# Tuning a minibinder against CheW

The target is chemotaxis protein CheW from Nitrospirota.

Target sequence: MDKTETASKSDSLLAEVKSLRGRRQIVDVEEKTVKLVIFSLDDNMFAFYGDFIKEILQSLKVFFVPGCPDFIVGVINIRGDIESVLDIRGFLGCAPKNYGTDITLQKNNRIVIGQTDDFKSGIVVDSVVDVLDVSVHSIKASTAAISGALKDFAIGEFLYSDKNVIILDFNKIPDKL

Starting binder sequence: MEEEIEELLEKLKDLIQETMDRIDEEEERGNEEAVAILYETLRMYVQDYFILRRIYRRVRRRRRRRRR

Predicted structure:
């Protein structure tokens, strides 16, 4: 009896197993993804879904508008369009920040411009941590431990380098204005 | 009506930009009194602009729904 035939059958089976492993990896790569814009406010990390974010600005002068509520930092001119700039800390249950009349002097600050069909505004953040595509399966539902003002905005959680990121619903921002 | 609102929005954006430019100029000159007056002018134009922009978006939504 020719042992070459038996060894050939074993090699064929092993090749099929390796092919299935490779195909499984290809399927995992094809998983649906979503873009997150991750930013910091104080010691906390938050995100918006990237579909709402039009651009991220730096080095722009924000013009203070006297008599506005504290969460309105001021206004900016973006290529002929006038947009408000908001500090959302108070909406999230954090202490508001006083930016003064010349926010462009803050080296690390960024203004994240978000837009829906009915609303457009800038959100001043301490920094933009990352902009990345993640598997939709890596996003977990918000926990019941989220309470107070933050509960109104949180729509998911994501683990970024072992740190929790709370995903916020940009559509809820107009509700607080 | 929609075209009239668009025209007024453009005029307000121009006024806001001119006021911002004047603030920058007077700040460079150190004219604190002019800067304070200009910031009050800016406040008025910005308030009008955002009120009118809100009205404009409502008018556009109503026209889109009526065409159905």
């Amino acid at each position: 009896m020719d042992k070459t035939e038996t060894a050939s059958k074993s090699d064929s089976l092993l090749a099929e197993v390796k092919s299935l492993r490779g195909r499984r990896q290809i399927v995992d790569v094809e998983e649906k993804t979503v873009k997150l814009v991750i930013f910091s406010l104080d010691d906390n990390m938050f995100a918006f879904y990237g579909d709402f974010i039009k651009e991220i600005l730096q080095s722009l002068k924000v013009f203070f508008v006297p008599g506005c509520p504290d969460f309105i930092v001021g206004v900016i001119n973006i290529r002929g369009d006038i947009e408000s700039v908001l500090d959302i800390r108070g909406f999230l249950g954090c202490a508001p920040k006083n930016y003064g009349t010349d926010i462009t002097l803050q080296k690390n600050n960024r203004i994240v411009i978000g837009q829906t069909d009915d609303f457009k505004s800038g959100i001043v953040v301490d920094s933009v941590v990352d902009v990345l595509d993640v598997s939709v399966h890596s996003i977990k539902a918000s926990t019941a431990a989220i309470s107070g003002a933050l509960k109104d905005f949180a729509i998911g959680e994501f683990l970024y380098s072992d740190k929790n990121v709370i995903i916020l619903d940009f559509n809820k921002i107009p509700d607080k204005l | 009506m929609e075209e009239e609102i668009e025209e007024l929005l453009e005029k307000l954006k121009d006024l806001i930009q001119e006021t911002m430019d004047r603030i920058d100029e007077e700040e460079e000159r150190g004219n604190e009194e002019a800067v304070a007056i200009l910031y009050e002018t800016l406040r008025m134009y910005v308030q009008d602009y955002f009120i009118l922009r809100r009205i404009y978006r409502r008018v556009r939504r109503r026209r889109r729904r009526r065409r159905r």

All structures and binding changes here are computational predictions, and none has been checked by measurement.

## The patches around target F63 and I82

Consider M20→P, E27→K and L42→Y together, which are predicted to weaken binding. In the starting design, helix 1 sets M20 against target F63, V75 and I76 and pairs E27 with target K61, while L42 on helix 2 also meets F63. The mutant cannot be placed reliably. Proline may distort the helix and lysine may repel K61, but their effects cannot be separated.

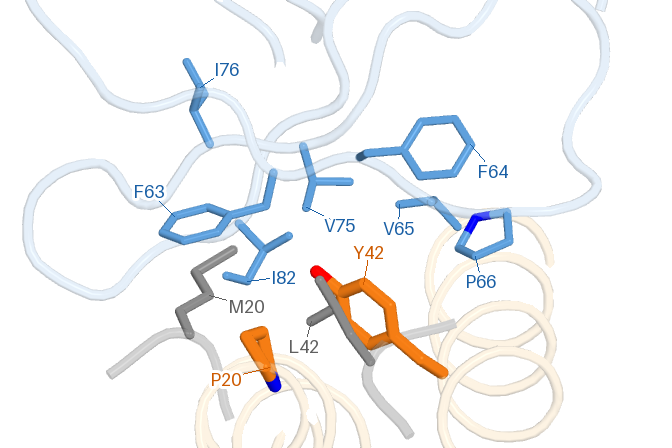
M20→P and L42→Y near target F63, V65, V75 and I76, with old side chains gray, new ones orange and target residues blue. Only one of the repeated predictions is pictured each time, with dashes for its possible hydrogen bonds; the text follows the consensus of the predictions, so the two can differ.

For I23→L, F50→L and R53→A, the call is much weaker predicted binding. Originally, I23 touches target F63, F50 lies against target V75, I82, E83 and S84, and R53 forms a salt bridge with E83 and hydrogen bonds to the target backbone at I82 and K120. No dependable complex emerges, plausibly because packing and polar anchoring are disturbed at once.

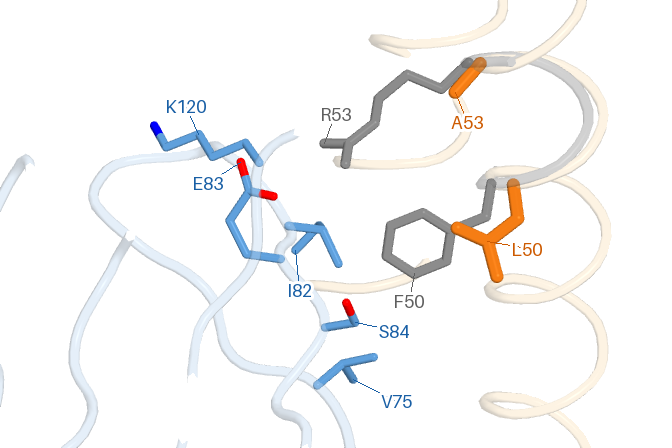
F50→L and R53→A overlaid on the earlier pose, with target V75, I82, E83, S84 and K120.

With R43→E alone, predicted affinity falls below that of the working design, which is still the starting sequence. The arginine rests on target loop residues V65 and P66, and the mutant's position is uncertain. R43 has no salt bridge to lose, so the contacts offer no clear explanation.

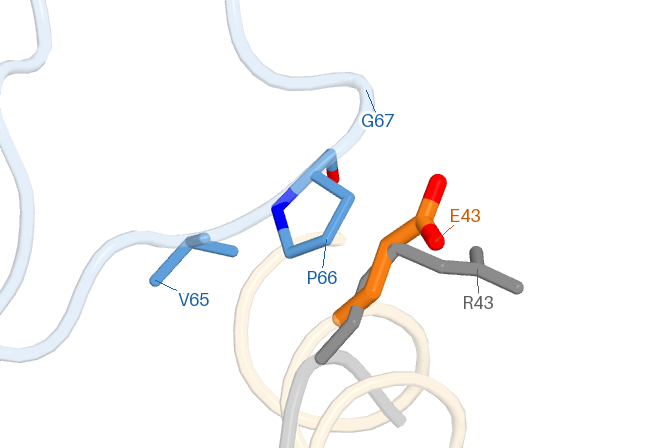
R43→E beside target V65, P66 and G67.

Take F50→Y, which is expected to leave binding about the same. The binder shifts, and the ring trades its old neighbours for target P69, F71 and L177, adding a hydrogen bond to the L177 backbone. Elsewhere, binder L42 gains target V65, while binder K13 loses its salt bridge to target D81. Gains and losses may cancel, and F50 stays.

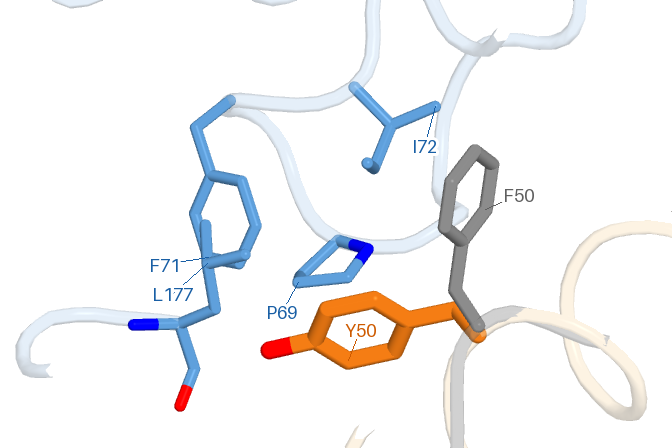
F50→Y with target P69, F71, I72 and L177, the old binder overlaid on the new pose.

The prediction for I16→D, R43→L and F50→L is a large loss of binding. The original residues meet target I82, the V65–P66 loop and the surface around S84, respectively, and the mutant finds no convincing placement. Putting a charge against hydrophobic I82 is one plausible cost.

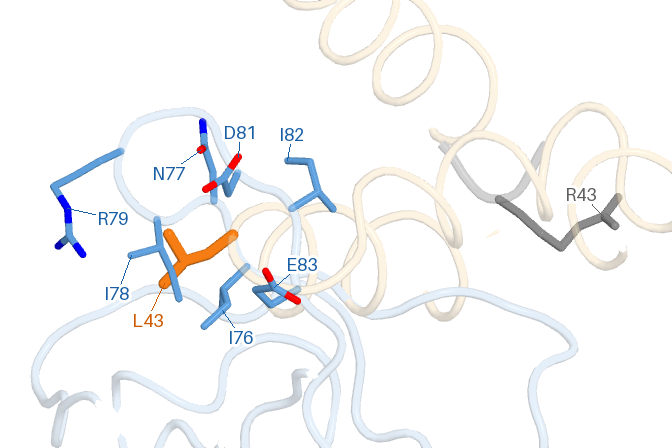
R43→L overlaid on the earlier pose, in a view including target I76, N77, I82 and E83.

## The target's D118 loop and central surface

With R57→H, predicted affinity improves over the working design. R57, late in helix 2, contacts target D118 and F119 and hydrogen bonds to the D118 backbone, whereas histidine keeps only the packing against D118. A compact side chain may suit this loop, though the contacts alone do not explain the gain. H57 is carried forward.

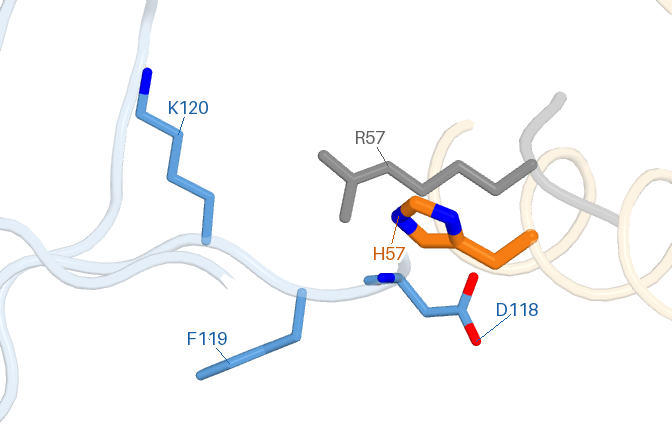
R57→H beside target D118, F119 and K120.

Consider I16→A, L42→I and R60→W, which sharply worsen modelled binding. Beforehand, I16 touches target I82, L42 touches target F63, and R60 has no consistent partner. The mutant has no trustworthy pose. Shrinking one hydrophobic side chain and moving the branch of another could loosen the fit, and the tryptophan may contribute too.

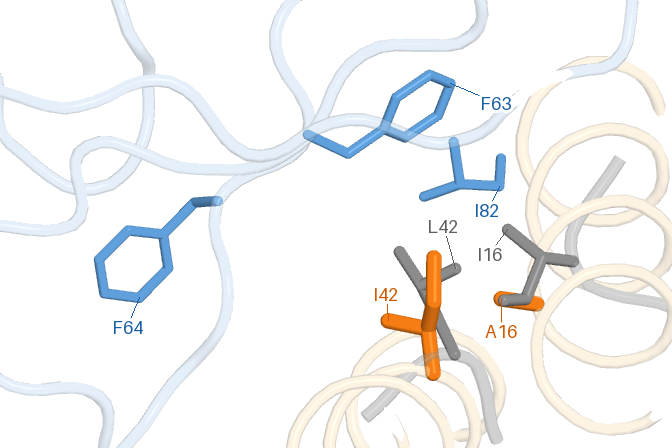
L42→I and I16→A with target F63, F64 and I82.

For R43→E, now alongside H57, the call is essentially unchanged predicted binding. Glutamate lies against target V65 and P66 just as arginine does, suggesting that the carbon stem of either can serve. The mutation is not kept, but its different result here suggests that background matters.

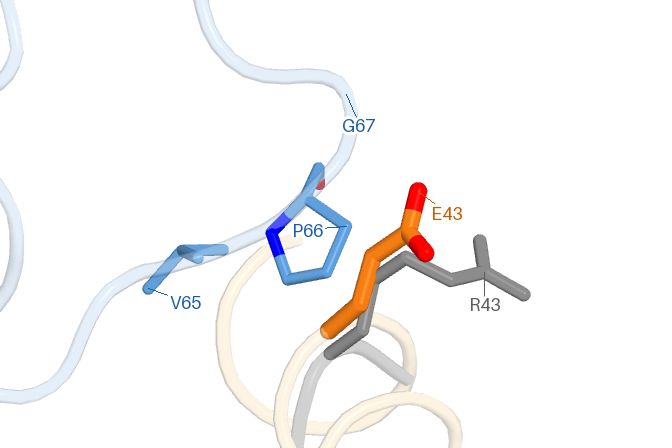
R43→E with target V65, P66 and G67.

With I23→W, computed affinity drops far below the working design. I23 sits against target F63, and the tryptophan version cannot be positioned with confidence. Several binder side chains share that ring, so there may be no room for an indole.

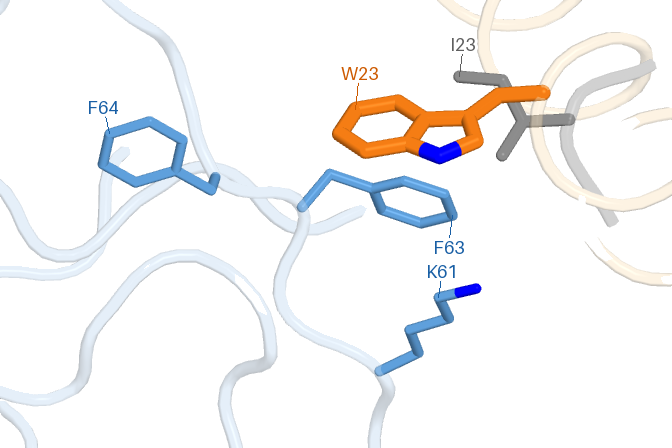
I23→W near target K61, F63 and F64.

Take I16→V, F50→L and H57→N, which are expected to weaken binding greatly. V16 still reaches target I82, although binder K13 loses it. L50 gives up the phenylalanine's contacts with target V75, E83 and S84 without a stable replacement, and N57 only grazes target D118. Thinner packing along helix 2 is a likely cause.

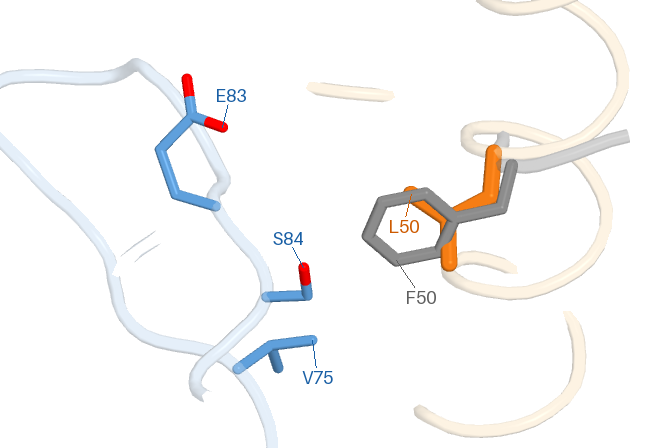
F50→L with target V75, E83 and S84.

## Target K61 and the V75–N77 strand

The prediction for D24→F is weaker binding than the working design. D24 on helix 1 forms a salt bridge with target K61, while phenylalanine merely leans on that lysine. Nonpolar contact seems a poor substitute for the charge pair.

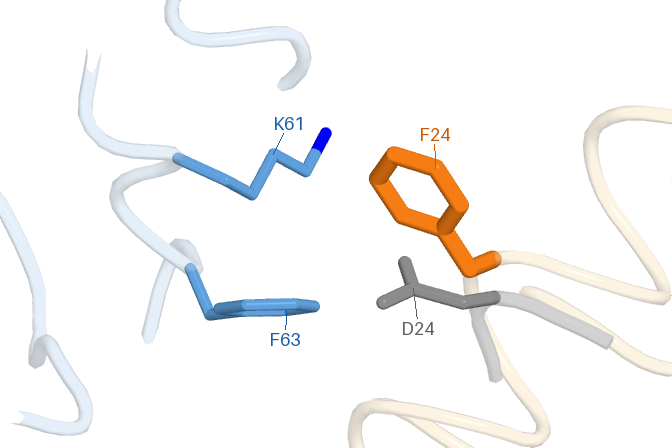
D24→F beside target K61 and F63.

With V46→I, modelled affinity declines. V46 on helix 2 touches both target V65 and V75, but isoleucine keeps only V75. Binder K13 and Q17 also lose target I82 and N77, respectively, so the extra carbon may nudge helix 1 out of position.

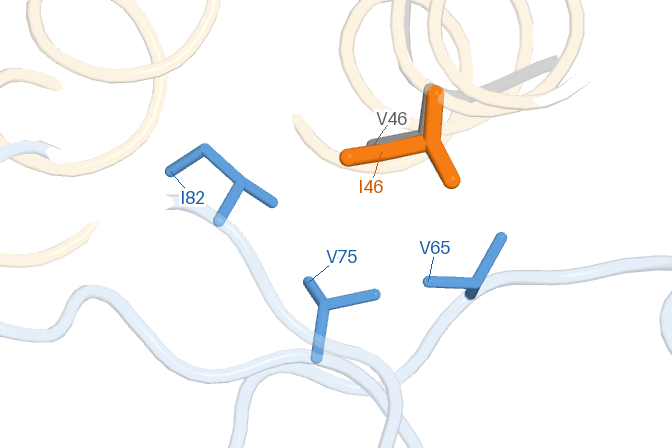
V46→I among target V65, V75 and I82.

Consider M20→W, which is predicted to worsen binding severely. Methionine fits against target F63 and V75, whereas tryptophan yields no reliable arrangement. A slim, flexible chain probably follows this surface better than a broad, rigid ring.

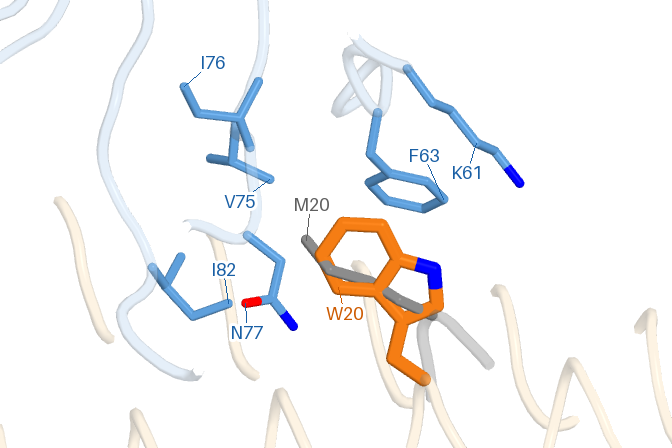
M20→W with target F63, V75, I76, N77 and I82.

For Q17→A, the call is much stronger predicted binding. Glutamine on helix 1 presses against target N77, which alanine hardly reaches. Trimming it may relieve crowding, or avoid the cost of partly burying a polar group. A17 joins H57 in the working design.

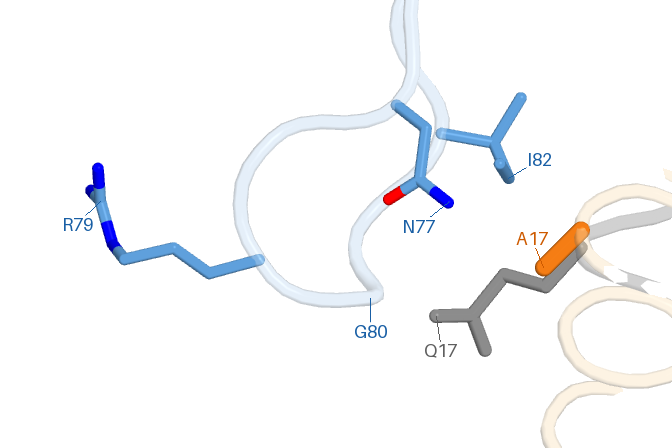
Q17→A near target N77, R79, G80 and I82.

## The target's V65–C68 loop and neighbouring strands

With R43→E, Q47→L and F50→L, predicted affinity falls steeply. E43 retains target V65 and P66, and L47 reaches target C68 where glutamine had no lasting partner. L50, however, only brushes target C68, I72 and S84, replacing the ring's packing against E83 and S84. Binder R61 gains a salt bridge to target D175, but other binder contacts with target F63, F64 and I82 disappear.

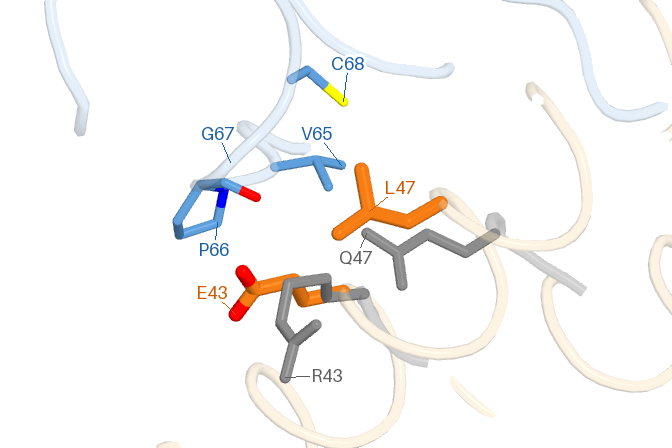
R43→E and Q47→L along target V65, P66, G67 and C68.

Take F50→L by itself, which greatly weakens computed binding. Packing against target E83 and S84 gives way to glancing contact with I72 and S84, and a new salt bridge from binder R64 to target D117 does not compensate. This mutation could account for the previous design's loss. Since tyrosine was tolerated, the site appears to need an aromatic ring.

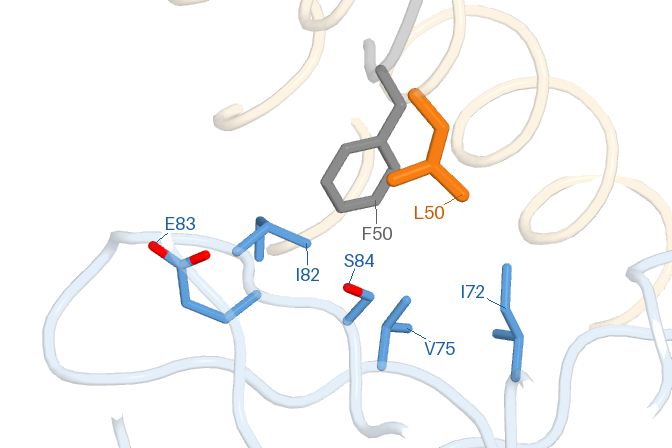
F50→L with target I72, V75, I82, E83 and S84.

The prediction for I16→M, T19→V and R43→E is improved binding. M16 keeps the contact with target I82, and position 19 has no regular target partner before or after. E43 retains target V65, leaves P66 and hydrogen bonds to the G67 backbone.

The binder also shifts, bringing A17 onto target I82 and L42 onto target V65 and V75, while losses include the salt bridge from binder K13 to target D81. The new seating may explain the gain, but no single mutation can take credit. All three enter the working design.

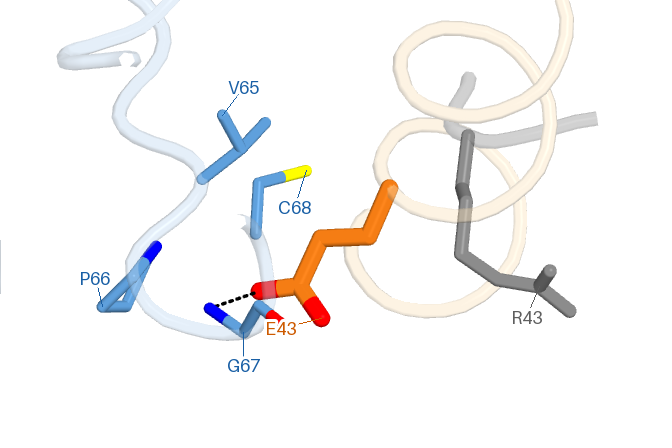
R43→E beside target V65, P66, G67 and C68.

With M20→E, expected affinity is far lower than in the working design. M20 now spans target F63, V75, I76, N77 and I82, and the glutamate version has no well-defined placement. Burying a carboxylate on this mostly nonpolar patch is probably costly, so methionine stays.

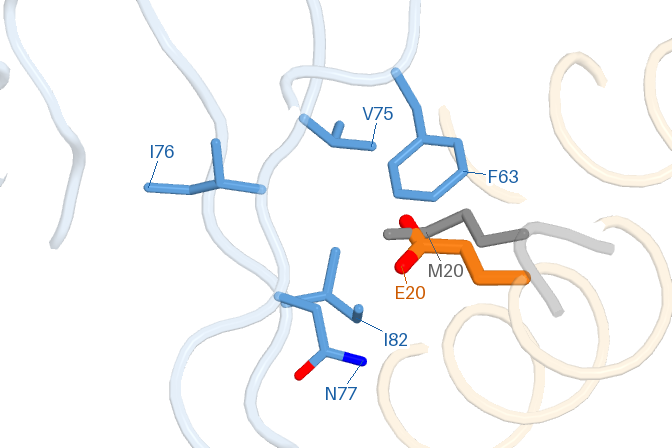
M20→E with target F63, V75, I76, N77 and I82.

## The whole interface

The best design carries I16→M, Q17→A, T19→V, R43→E and R57→H. It is predicted to bind far better than the start, with a confidently modelled interface.

Final binder sequence: MEEEIEELLEKLKDLMAEVMDRIDEEEERGNEEAVAILYETLEMYVQDYFILRRIYHRVRRRRRRRRR

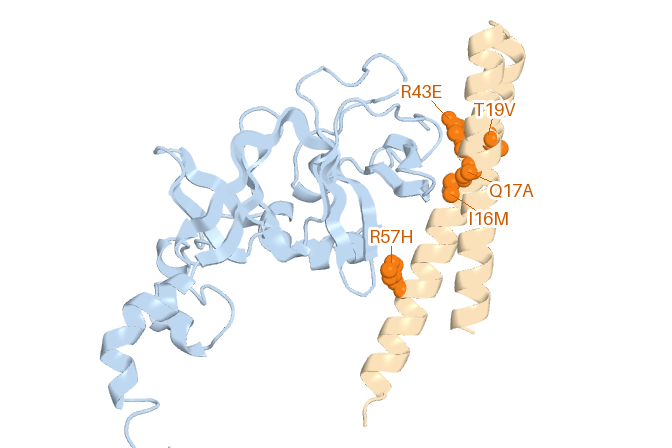
The final complex, with the target pale blue, the binder pale orange and side chains that differ from the start as orange spheres.

The predictions favor a closely fitted hydrophobic center. Binder M16, M20, I23, L42 and V46 cover the target surface formed by F63, V65, V75 and I82, with a small alanine at position 17. Binder position 50 does best with an aromatic ring, which in the final model meets target I72, S84, L86 and L177.

Around that center, the models favor complementary charges: binder D24 and E27 face target K61, and binder R60, R61 and R64 reach the target's acidic D117, D118 and D175. Histidine is preferred to arginine at binder position 57, although it has no steady contact in the final model, and glutamate at 43 depends on its background.

For predicted binding, the things to avoid are extra bulk at binder positions 20, 23 and 46, a negative charge at 20, swapping the salt bridge at 24 for a ring, and leucine at 50.